# Edits to a minibinder against the endonuclease VapC

The target is the tRNA(fMet)-specific endonuclease VapC from the Terrabacteria group.

Target sequence: MYLLDTHYCSLILLENQAIIQTIEQIGETNIATSVITAGELIYMAENSKNKQQNLSLINHFIEDIRVYYIDEEIAKVYGQIKAALIKEFGPQQKTKRKTTKITELGFDENDLWIAAITRFHDLTLVTSDSDFTRIQTVINLTLENWRT

Starting binder sequence: EEERPMRGPRRLPGETEEERFARMLRFYARPEKLLPIAELLEDNLAENDPEFAADVEAMKALAEERRREREAAQ

Predicted complex (target, then binder):
Amino acid sequence: MYLLDTHYCSLILLENQAIIQTIEQIGETNIATSVITAGELIYMAENSKNKQQNLSLINHFIEDIRVYYIDEEIAKVYGQIKAALIKEFGPQQKTKRKTTKITELGFDENDLWIAAITRFHDLTLVTSDSDFTRIQTVINLTLENWRT
Amino acid sequence: EEERPMRGPRRLPGETEEERFARMLRFYARPEKLLPIAELLEDNLAENDPEFAADVEAMKALAEERRREREAAQ
Repeated sequence: MYLLDTHYCSLILLENQAIIQTIEQIGETNIATSVITAGELIYMAENSKNKQQNLSLINHFIEDIRVYYIDEEIAKVYGQIKAALIKEFGPQQKTKRKTTKITELGFDENDLWIAAITRFHDLTLVTSDSDFTRIQTVINLTLENWRT
Repeated sequence: EEERPMRGPRRLPGETEEERFARMLRFYARPEKLLPIAELLEDNLAENDPEFAADVEAMKALAEERRREREAAQ
């Protein structure tokens, strides 16, 4: 099962032929996205000039793709990832780590949630975002980049 | 785990996954849907991402080509 990030979901919406051919080769039953990506797409539409048209288009896509949600088990994995990233990439002094925000280390909170979903369900995350290779140093993640 | 937190895609009665995916793609392939989508994604995702900006431009060009081809076939 392949979990597509916002970038790759957007390429489906744009009819990128290389991505569509890859999906056809692996099988359409094997693709999904996360509720995190769904929220990002909805935010784009909510914040757009043609809000109602764009919401209709985005909601159609979200209804027509498999979506993974968040629960308490995934929240435990998220907490583990966050603590490990601060320990690995944060300051060595424990007192400084207590006040370090994950964004100060160059991570997006949404990426931590996507990584937690990916790890918990043992999925393959499809992304071109290099931040996931940094996350991969502290947790076992299977990553693919379909643009290389 | 059978009880994982996941929602399956919406499907029409008797529709296969291949038929569902093809139906989804046909919905967005028309220029009147593809062009608004391309503009939305450009406004939100193309800043500081030149590879994605190039993808958007390629698809805008394709959408305009499809529009011209449709008009020429009349």

All structures and binding outcomes here are computed predictions, not experimental measurements.

## Step 1: Pro5→Gly

Pro5→Gly, in the binder's opening loop, is computed to be favorable relative to the starting design. Proline rests against target Tyr69, Asp71 and His121. Glycine gives up that packing but keeps the backbone pairing with Tyr69 and adds a further hydrogen bond to it. A more flexible backbone may let the loop settle better here. This variant becomes the running best.

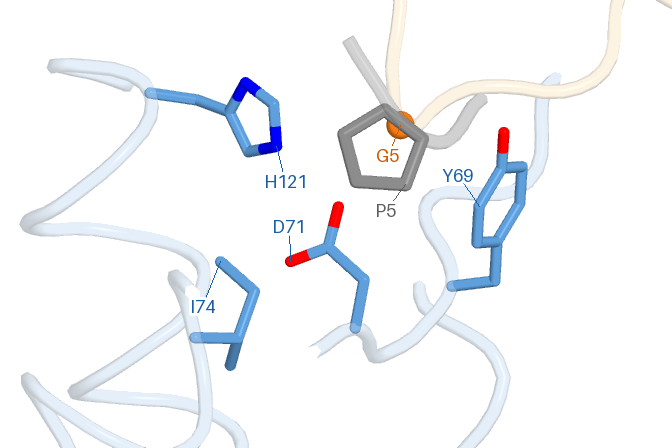
Pro5→Gly near target Tyr69, Asp71 and His121, with the old side chain in gray, the new in orange and target residues in blue. Throughout, dashed lines are the polar contacts of just the one model drawn; the text follows the consensus of the predictions, so the two can differ.

## Step 2: Phe21→Trp

Phe21→Trp, in binder helix 1, is computed to be neutral. Phenylalanine touches target Ile23 and Glu28. The larger indole also reaches Ile12, Glu24 and Ile31, and hydrogen bonds to Glu24. The broader footprint brings no clear predicted gain, so the running best keeps Phe21.

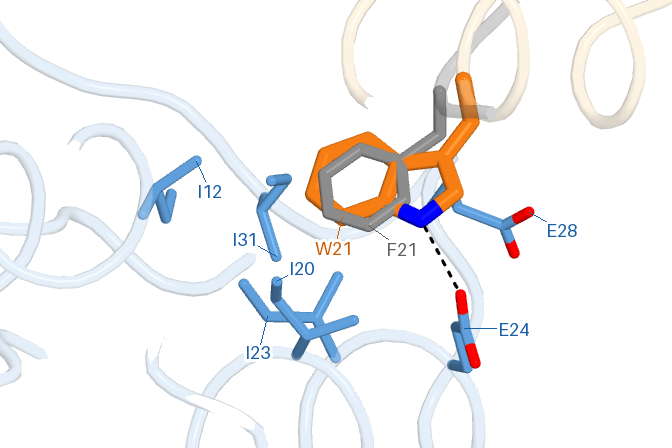
Phe21→Trp among target Ile12, Ile23, Glu24, Glu28 and Ile31.

## Step 3: Tyr28→Phe

Tyr28→Phe, also in helix 1, is computed to be favorable. Both rings lie against target Leu13, Leu57, His60 and Phe61, but phenylalanine lacks tyrosine's hydrogen bonds to the backbone of Leu57 and Phe61. In this largely hydrophobic patch, those bonds may not repay the cost of taking a hydroxyl out of water. Phe28 is carried forward.

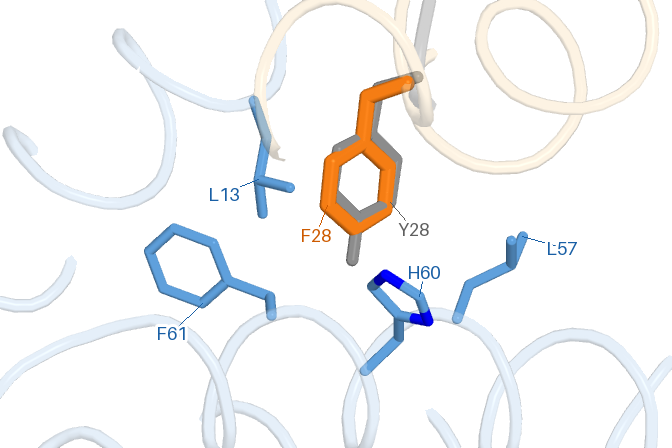
Tyr28→Phe beside target Leu13, Leu57, His60 and Phe61.

## Step 4: Met59→Phe

In binder helix 3, Met59→Phe is computed to be strongly unfavorable. Either side chain meets target Leu14 and Glu15, but distant contacts shift: binder Phe21 loses target Ile31, while helix 2 gains contacts. A rigid ring may fit this spot less easily than flexible methionine and nudge the whole binder. Met59 stays.

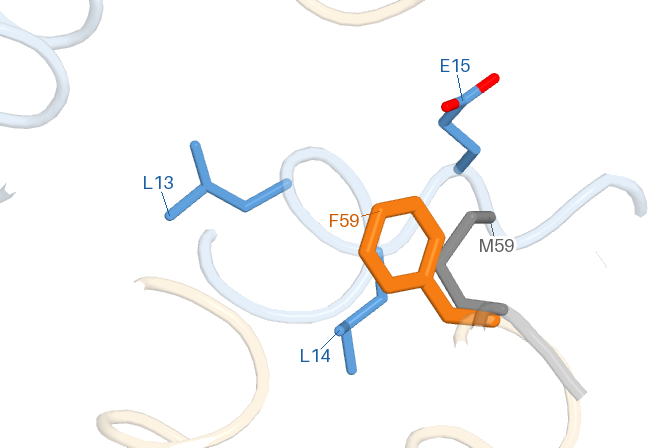
Met59→Phe next to target Leu13, Leu14 and Glu15.

## Step 5: Gly5→Met and Met24→Asn

Together, Gly5→Met in the opening loop and Met24→Asn in helix 1 are computed to be strongly unfavorable. Met5 keeps the backbone pairing with target Tyr69, loses glycine's extra hydrogen bond, and reaches Asp71, Ile74, Phe120 and His121. Binder Asn24 gives up methionine's contact with target Phe61 and hydrogen bonds to His60 and Asp64. Lost hydrophobic packing or a less adaptable loop could be responsible, and the pair does not separate them. Neither edit is kept.

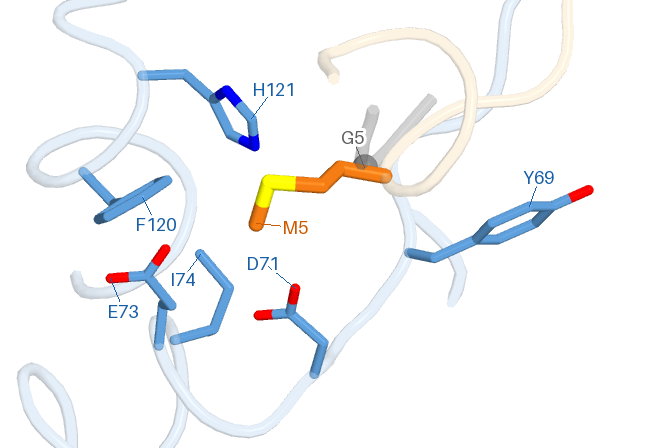
Gly5→Met with target Tyr69, Asp71, Ile74, Phe120 and His121.

## Step 6: Phe27→Leu

The helix 1 edit Phe27→Leu is computed to be strongly unfavorable. Phenylalanine spans target Leu57 and His60, whereas leucine reaches only His60. Binder Phe21 also loses target Ile31, and helix 2 makes new contacts. The penalty may reflect this wider rearrangement, since the local change hardly explains its size. Phe27 remains.

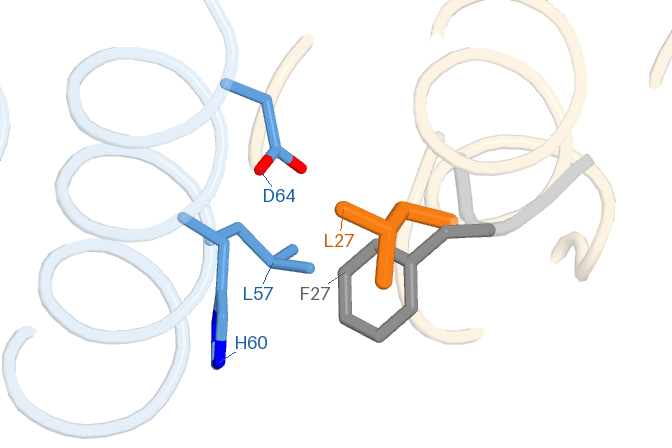
Phe27→Leu beside target Leu57, His60 and Asp64.

## Step 7: Gly5→Trp and Glu17→Leu

Pairing Gly5→Trp in the loop with Glu17→Leu in helix 1 is computed to be unfavorable. Tryptophan leans on target Tyr68 and His121 and retains the backbone pairing with Tyr69, though not the extra hydrogen bond. Binder Leu17 still touches target Thr29 but cannot form glutamate's salt bridge to target Arg66. The bridge from binder Arg23 to target Asp64 also disappears. Either edit could carry the cost, and both are dropped.

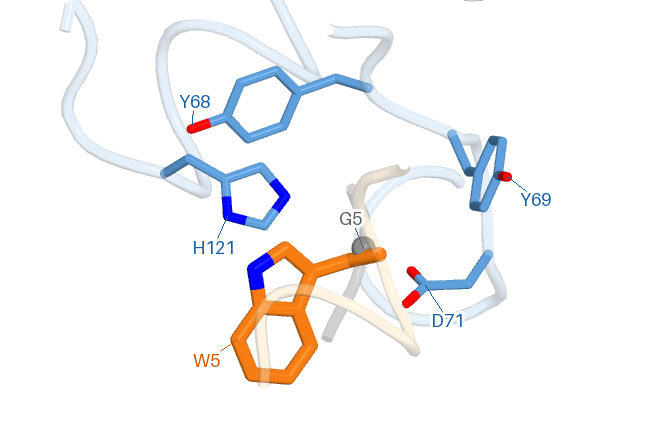
Gly5→Trp near target Tyr68, Tyr69, Asp71 and His121.

## Step 8: Val56→Trp and Met59→Phe

Val56→Trp and Met59→Phe, both in helix 3, are computed to be strongly unfavorable as a pair. Valine grazes target Leu14, while tryptophan finds no lasting partner. Binder Phe59 touches target Leu14 but loses Glu15. Met59→Phe alone already carries a large penalty, so the effect of Trp56 is unclear, beyond its failure to rescue the design. The running best is unchanged.

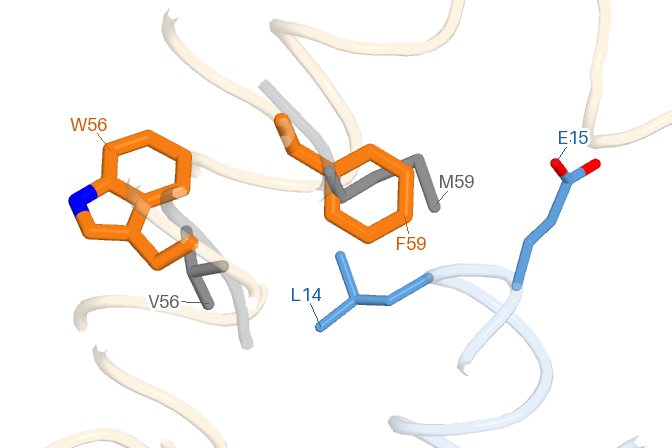
Val56→Trp and Met59→Phe with target Leu14 and Glu15.

## Step 9: Pro36→Asn

Pro36→Asn, in helix 2, is computed to make little difference. Proline sits against target Gln53, whereas asparagine only brushes Asn50, Gln53, Asn54 and Leu57. Binder Leu40 and Leu41 lose contact with target Ala45 and Leu13, respectively. This mostly polar patch seems not to depend on proline's packing. Pro36 is retained.

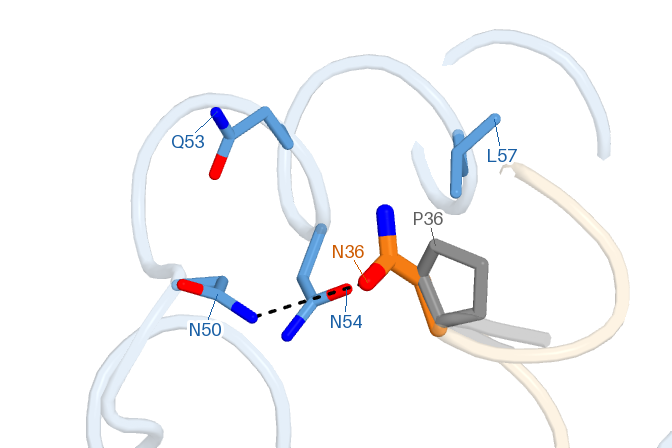
Pro36→Asn near target Asn50, Gln53, Asn54 and Leu57.

## Step 10: Phe21→Trp and Arg23→Glu

In helix 1, the combination of Phe21→Trp and Arg23→Glu is computed to be favorable. Tryptophan keeps target Ile23, Glu28 and Ile31, exchanges Ile20 for Ile12, and hydrogen bonds to Glu24. Binder Glu23 loses arginine's salt bridge to target Asp64 and has no stable target partner. Binder Arg20 takes over, switching from a hydrogen bond with the Asp64 backbone to a salt bridge with its side chain.

Trp21 alone is neutral in step 2, so the gain may come from Glu23 or from the combination. That earlier design also has Tyr28, which limits the comparison. Both edits enter the running best.

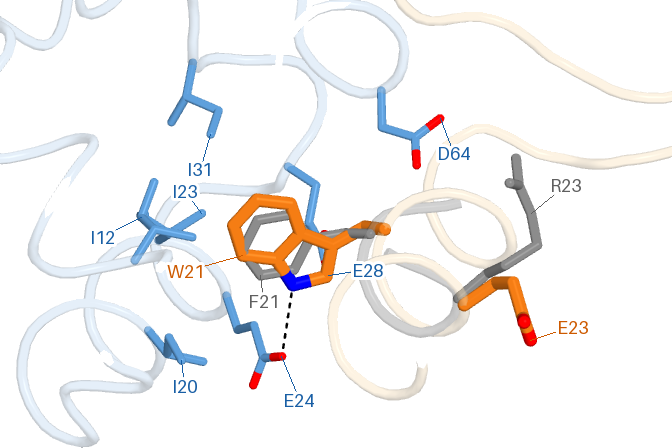
Phe21→Trp and Arg23→Glu with target Ile12, Ile23, Glu24, Glu28, Ile31 and Asp64.

## Step 11: Glu51→Gln

Glu51→Gln, in helix 3, is computed to be neutral. Glutamine stays against target Arg147 but loses the salt bridge, and binder Leu34 gains contact with target Leu14. The charge may be dispensable because binder Asp55 also pairs with Arg147. The running best keeps Glu51.

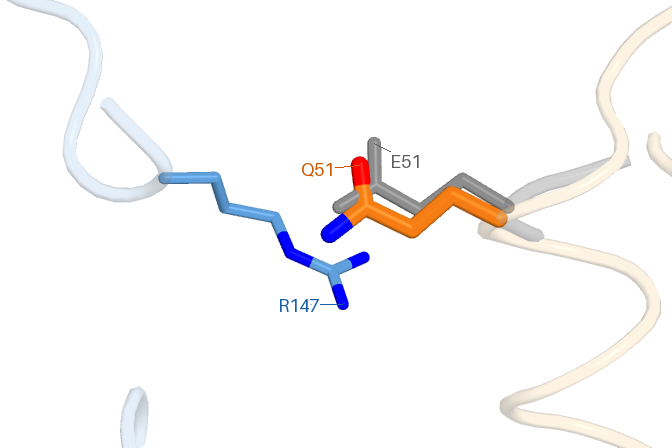
Glu51→Gln beside target Arg147.

## Step 12: Asp49→Gly

Asp49→Gly, in the loop before helix 3, is computed to be unfavorable. Aspartate only skims target His7, glycine has no persistent contact, and binder Leu40 loses target Ala45. These small changes explain little. Aspartate often stabilizes the start of a helix, so glycine may loosen the binder's own structure. Asp49 stays.

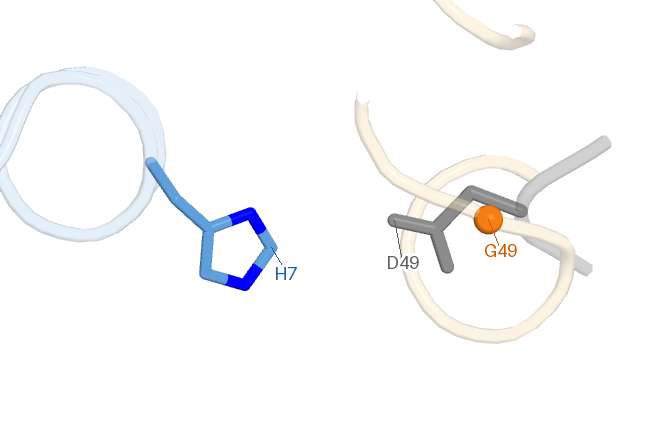
Asp49→Gly near target His7.

## Step 13: Met6→Gln

In the opening loop, Met6→Gln is computed to have no clear effect. Glutamine lies along target Arg66 and Tyr68, as methionine does, and adds a hydrogen bond to that arginine. The new bond may merely replace one with water. The edit is not carried forward.

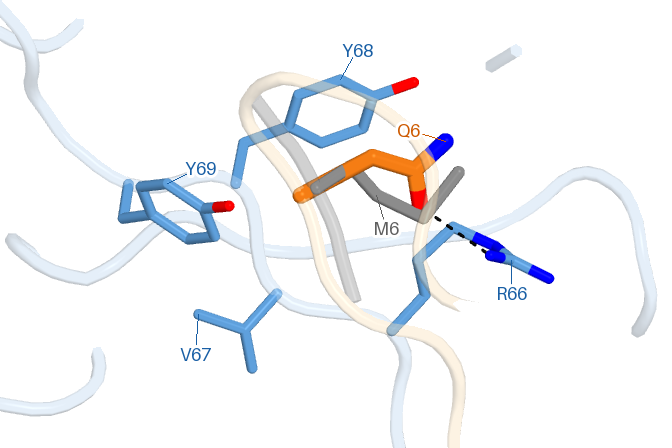
Met6→Gln alongside target Arg66, Val67, Tyr68 and Tyr69.

## Step 14: Met59→Ala

Met59→Ala, in helix 3, is computed to be favorable. Alanine preserves methionine's contact with target Leu14, and binder Leu34 now touches that leucine too. Given the penalty for phenylalanine here, a small side chain seems to let the helices sit more comfortably around Leu14. Alanine's preference for helices may also help. Ala59 joins the running best.

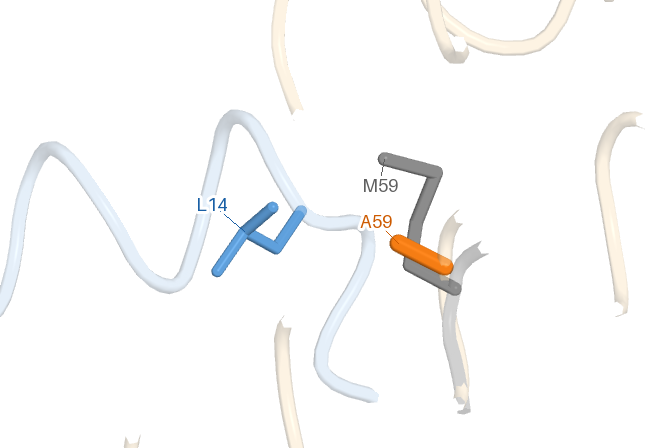
Met59→Ala next to target Leu14.

## Step 15: Phe27→Gln

Phe27→Gln, in helix 1, is computed to be neutral. The ring's contacts with target Leu57 and His60 vanish, while binder Arg4 gains a salt bridge to target Glu73. The ring is therefore not essential in this design, despite the result with leucine in step 6. The new bridge or the intervening edits may compensate, but the contacts do not settle it. Phe27 is kept.

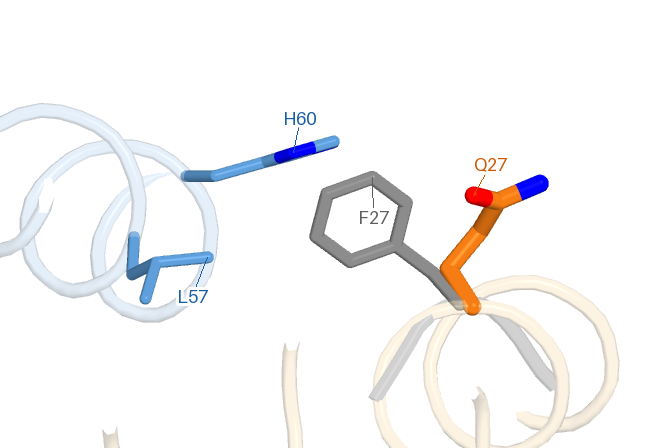
Phe27→Gln beside target Leu57 and His60.

## Step 16: Leu41→Phe

The binder edit Leu41→Phe, in helix 2, is computed to leave binding about the same. Phenylalanine keeps leucine's contacts with target Ser10 and Leu14 and adds target Leu13, Leu41 and Met44. This hydrophobic patch apparently has room for a ring but is served well enough by leucine, which stays.

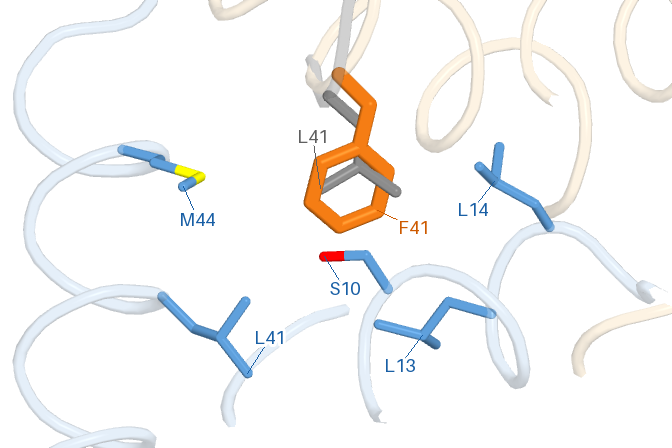
Binder Leu41→Phe among target Ser10, Leu13, Leu14, Leu41 and Met44.

## Step 17: Pro9→Lys

Pro9→Lys, in the opening loop, is computed to be neutral. Lysine still touches target Asp64 and Ile65, but proline's packing against target Arg66 gives way to a close approach of positive charges. Binder Arg10 gains a hydrogen bond to the backbone of target His60, perhaps offsetting the repulsion. Pro9 remains.

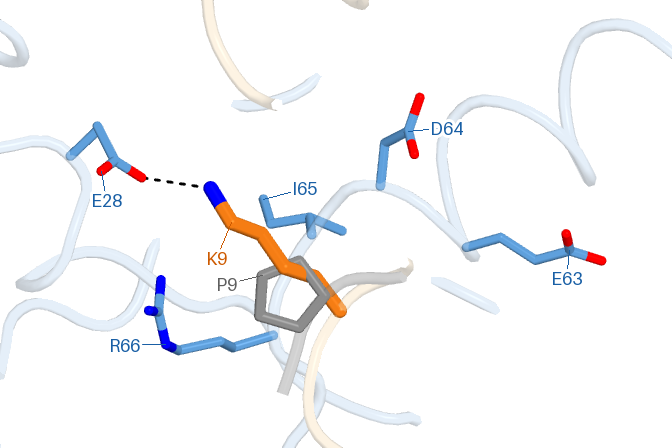
Pro9→Lys near target Glu63, Asp64, Ile65 and Arg66.

## Step 18: Met6→Tyr

The loop edit Met6→Tyr is computed to be neither favorable nor unfavorable. Tyrosine covers the same target residues as methionine, Arg66 and Tyr68, and its hydroxyl adds no hydrogen bond to the target. The running best keeps Met6.

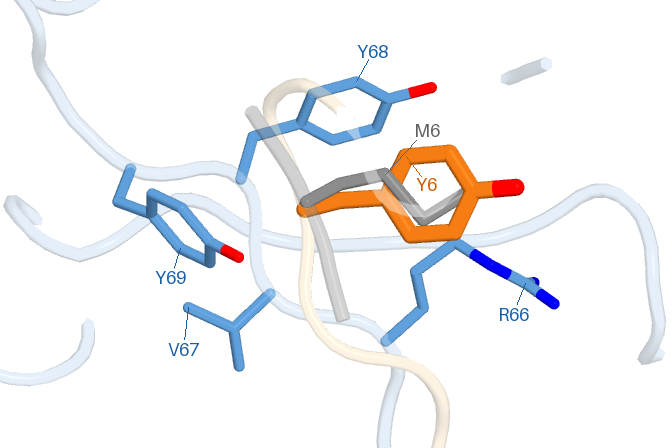
Met6→Tyr alongside target Arg66, Val67, Tyr68 and Tyr69.

## Step 19: Met6→Phe

At the same position, Met6→Phe is computed to be neutral. Contact with target Arg66 and Tyr68 persists, while binder Arg7 moves a hydrogen bond from the backbone of target Ile65 to that of Glu63. Glutamine, tyrosine and phenylalanine all match methionine, suggesting that this surface accepts varied side chains. Met6 stays.

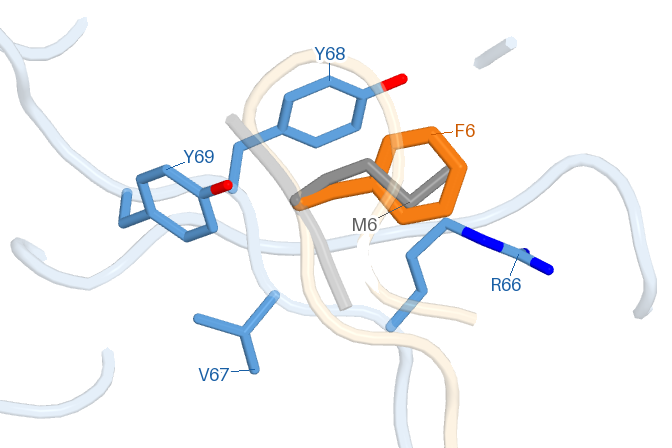
Met6→Phe alongside target Arg66, Val67, Tyr68 and Tyr69.

## The best design and what the target wants

The best design is the one from step 14, carrying Pro5→Gly, Phe21→Trp, Arg23→Glu, Tyr28→Phe and Met59→Ala. It is computed to be far more favorable than the start, and its interface is predicted with confidence.

Final binder sequence: EEERGMRGPRRLPGETEEERWAEMLRFFARPEKLLPIAELLEDNLAENDPEFAADVEAAKALAEERRREREAAQ

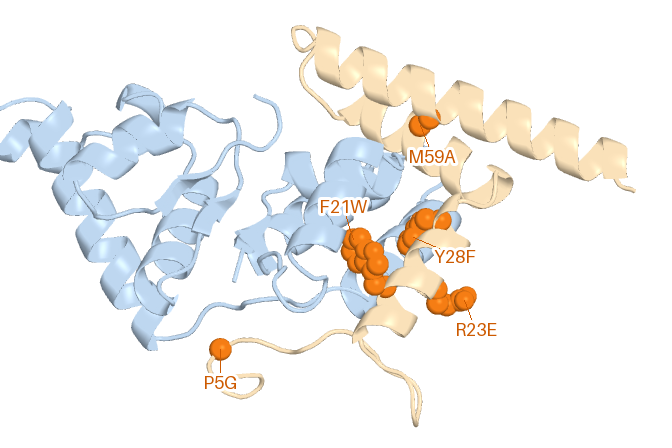
The final complex, with the target in pale blue, the binder in pale orange and side chains that differ from the start as orange spheres.

The predictions favor hydrophobic side chains against the target's helices. Binder position 28 prefers phenylalanine to tyrosine beside target Leu13, Leu57 and Phe61. Binder position 41 takes leucine or phenylalanine, and position 59 does best with a small residue against target Leu14. Binder Ile37, Leu40 and Phe52 extend this surface, though none is varied.

Around it, the predictions favor glycine at binder position 5, its backbone paired with target Tyr69, and Trp21 together with Glu23. In the modelled complex, binder Arg10 and Arg20 meet the acidic patch at target Glu63 and Asp64, while binder Glu17 and Asp55 pair with target Arg66 and Arg147, respectively. Binder positions 6, 9, 36 and 51 tolerate the replacements tried.

The predictions argue against phenylalanine at binder position 59, leucine at 27 and glycine at 49, and against the pairs Met5 with Asn24 and Trp5 with Leu17. They favor side chains that suit their local space and polarity, and do not reliably reward added bulk or extra contacts alone.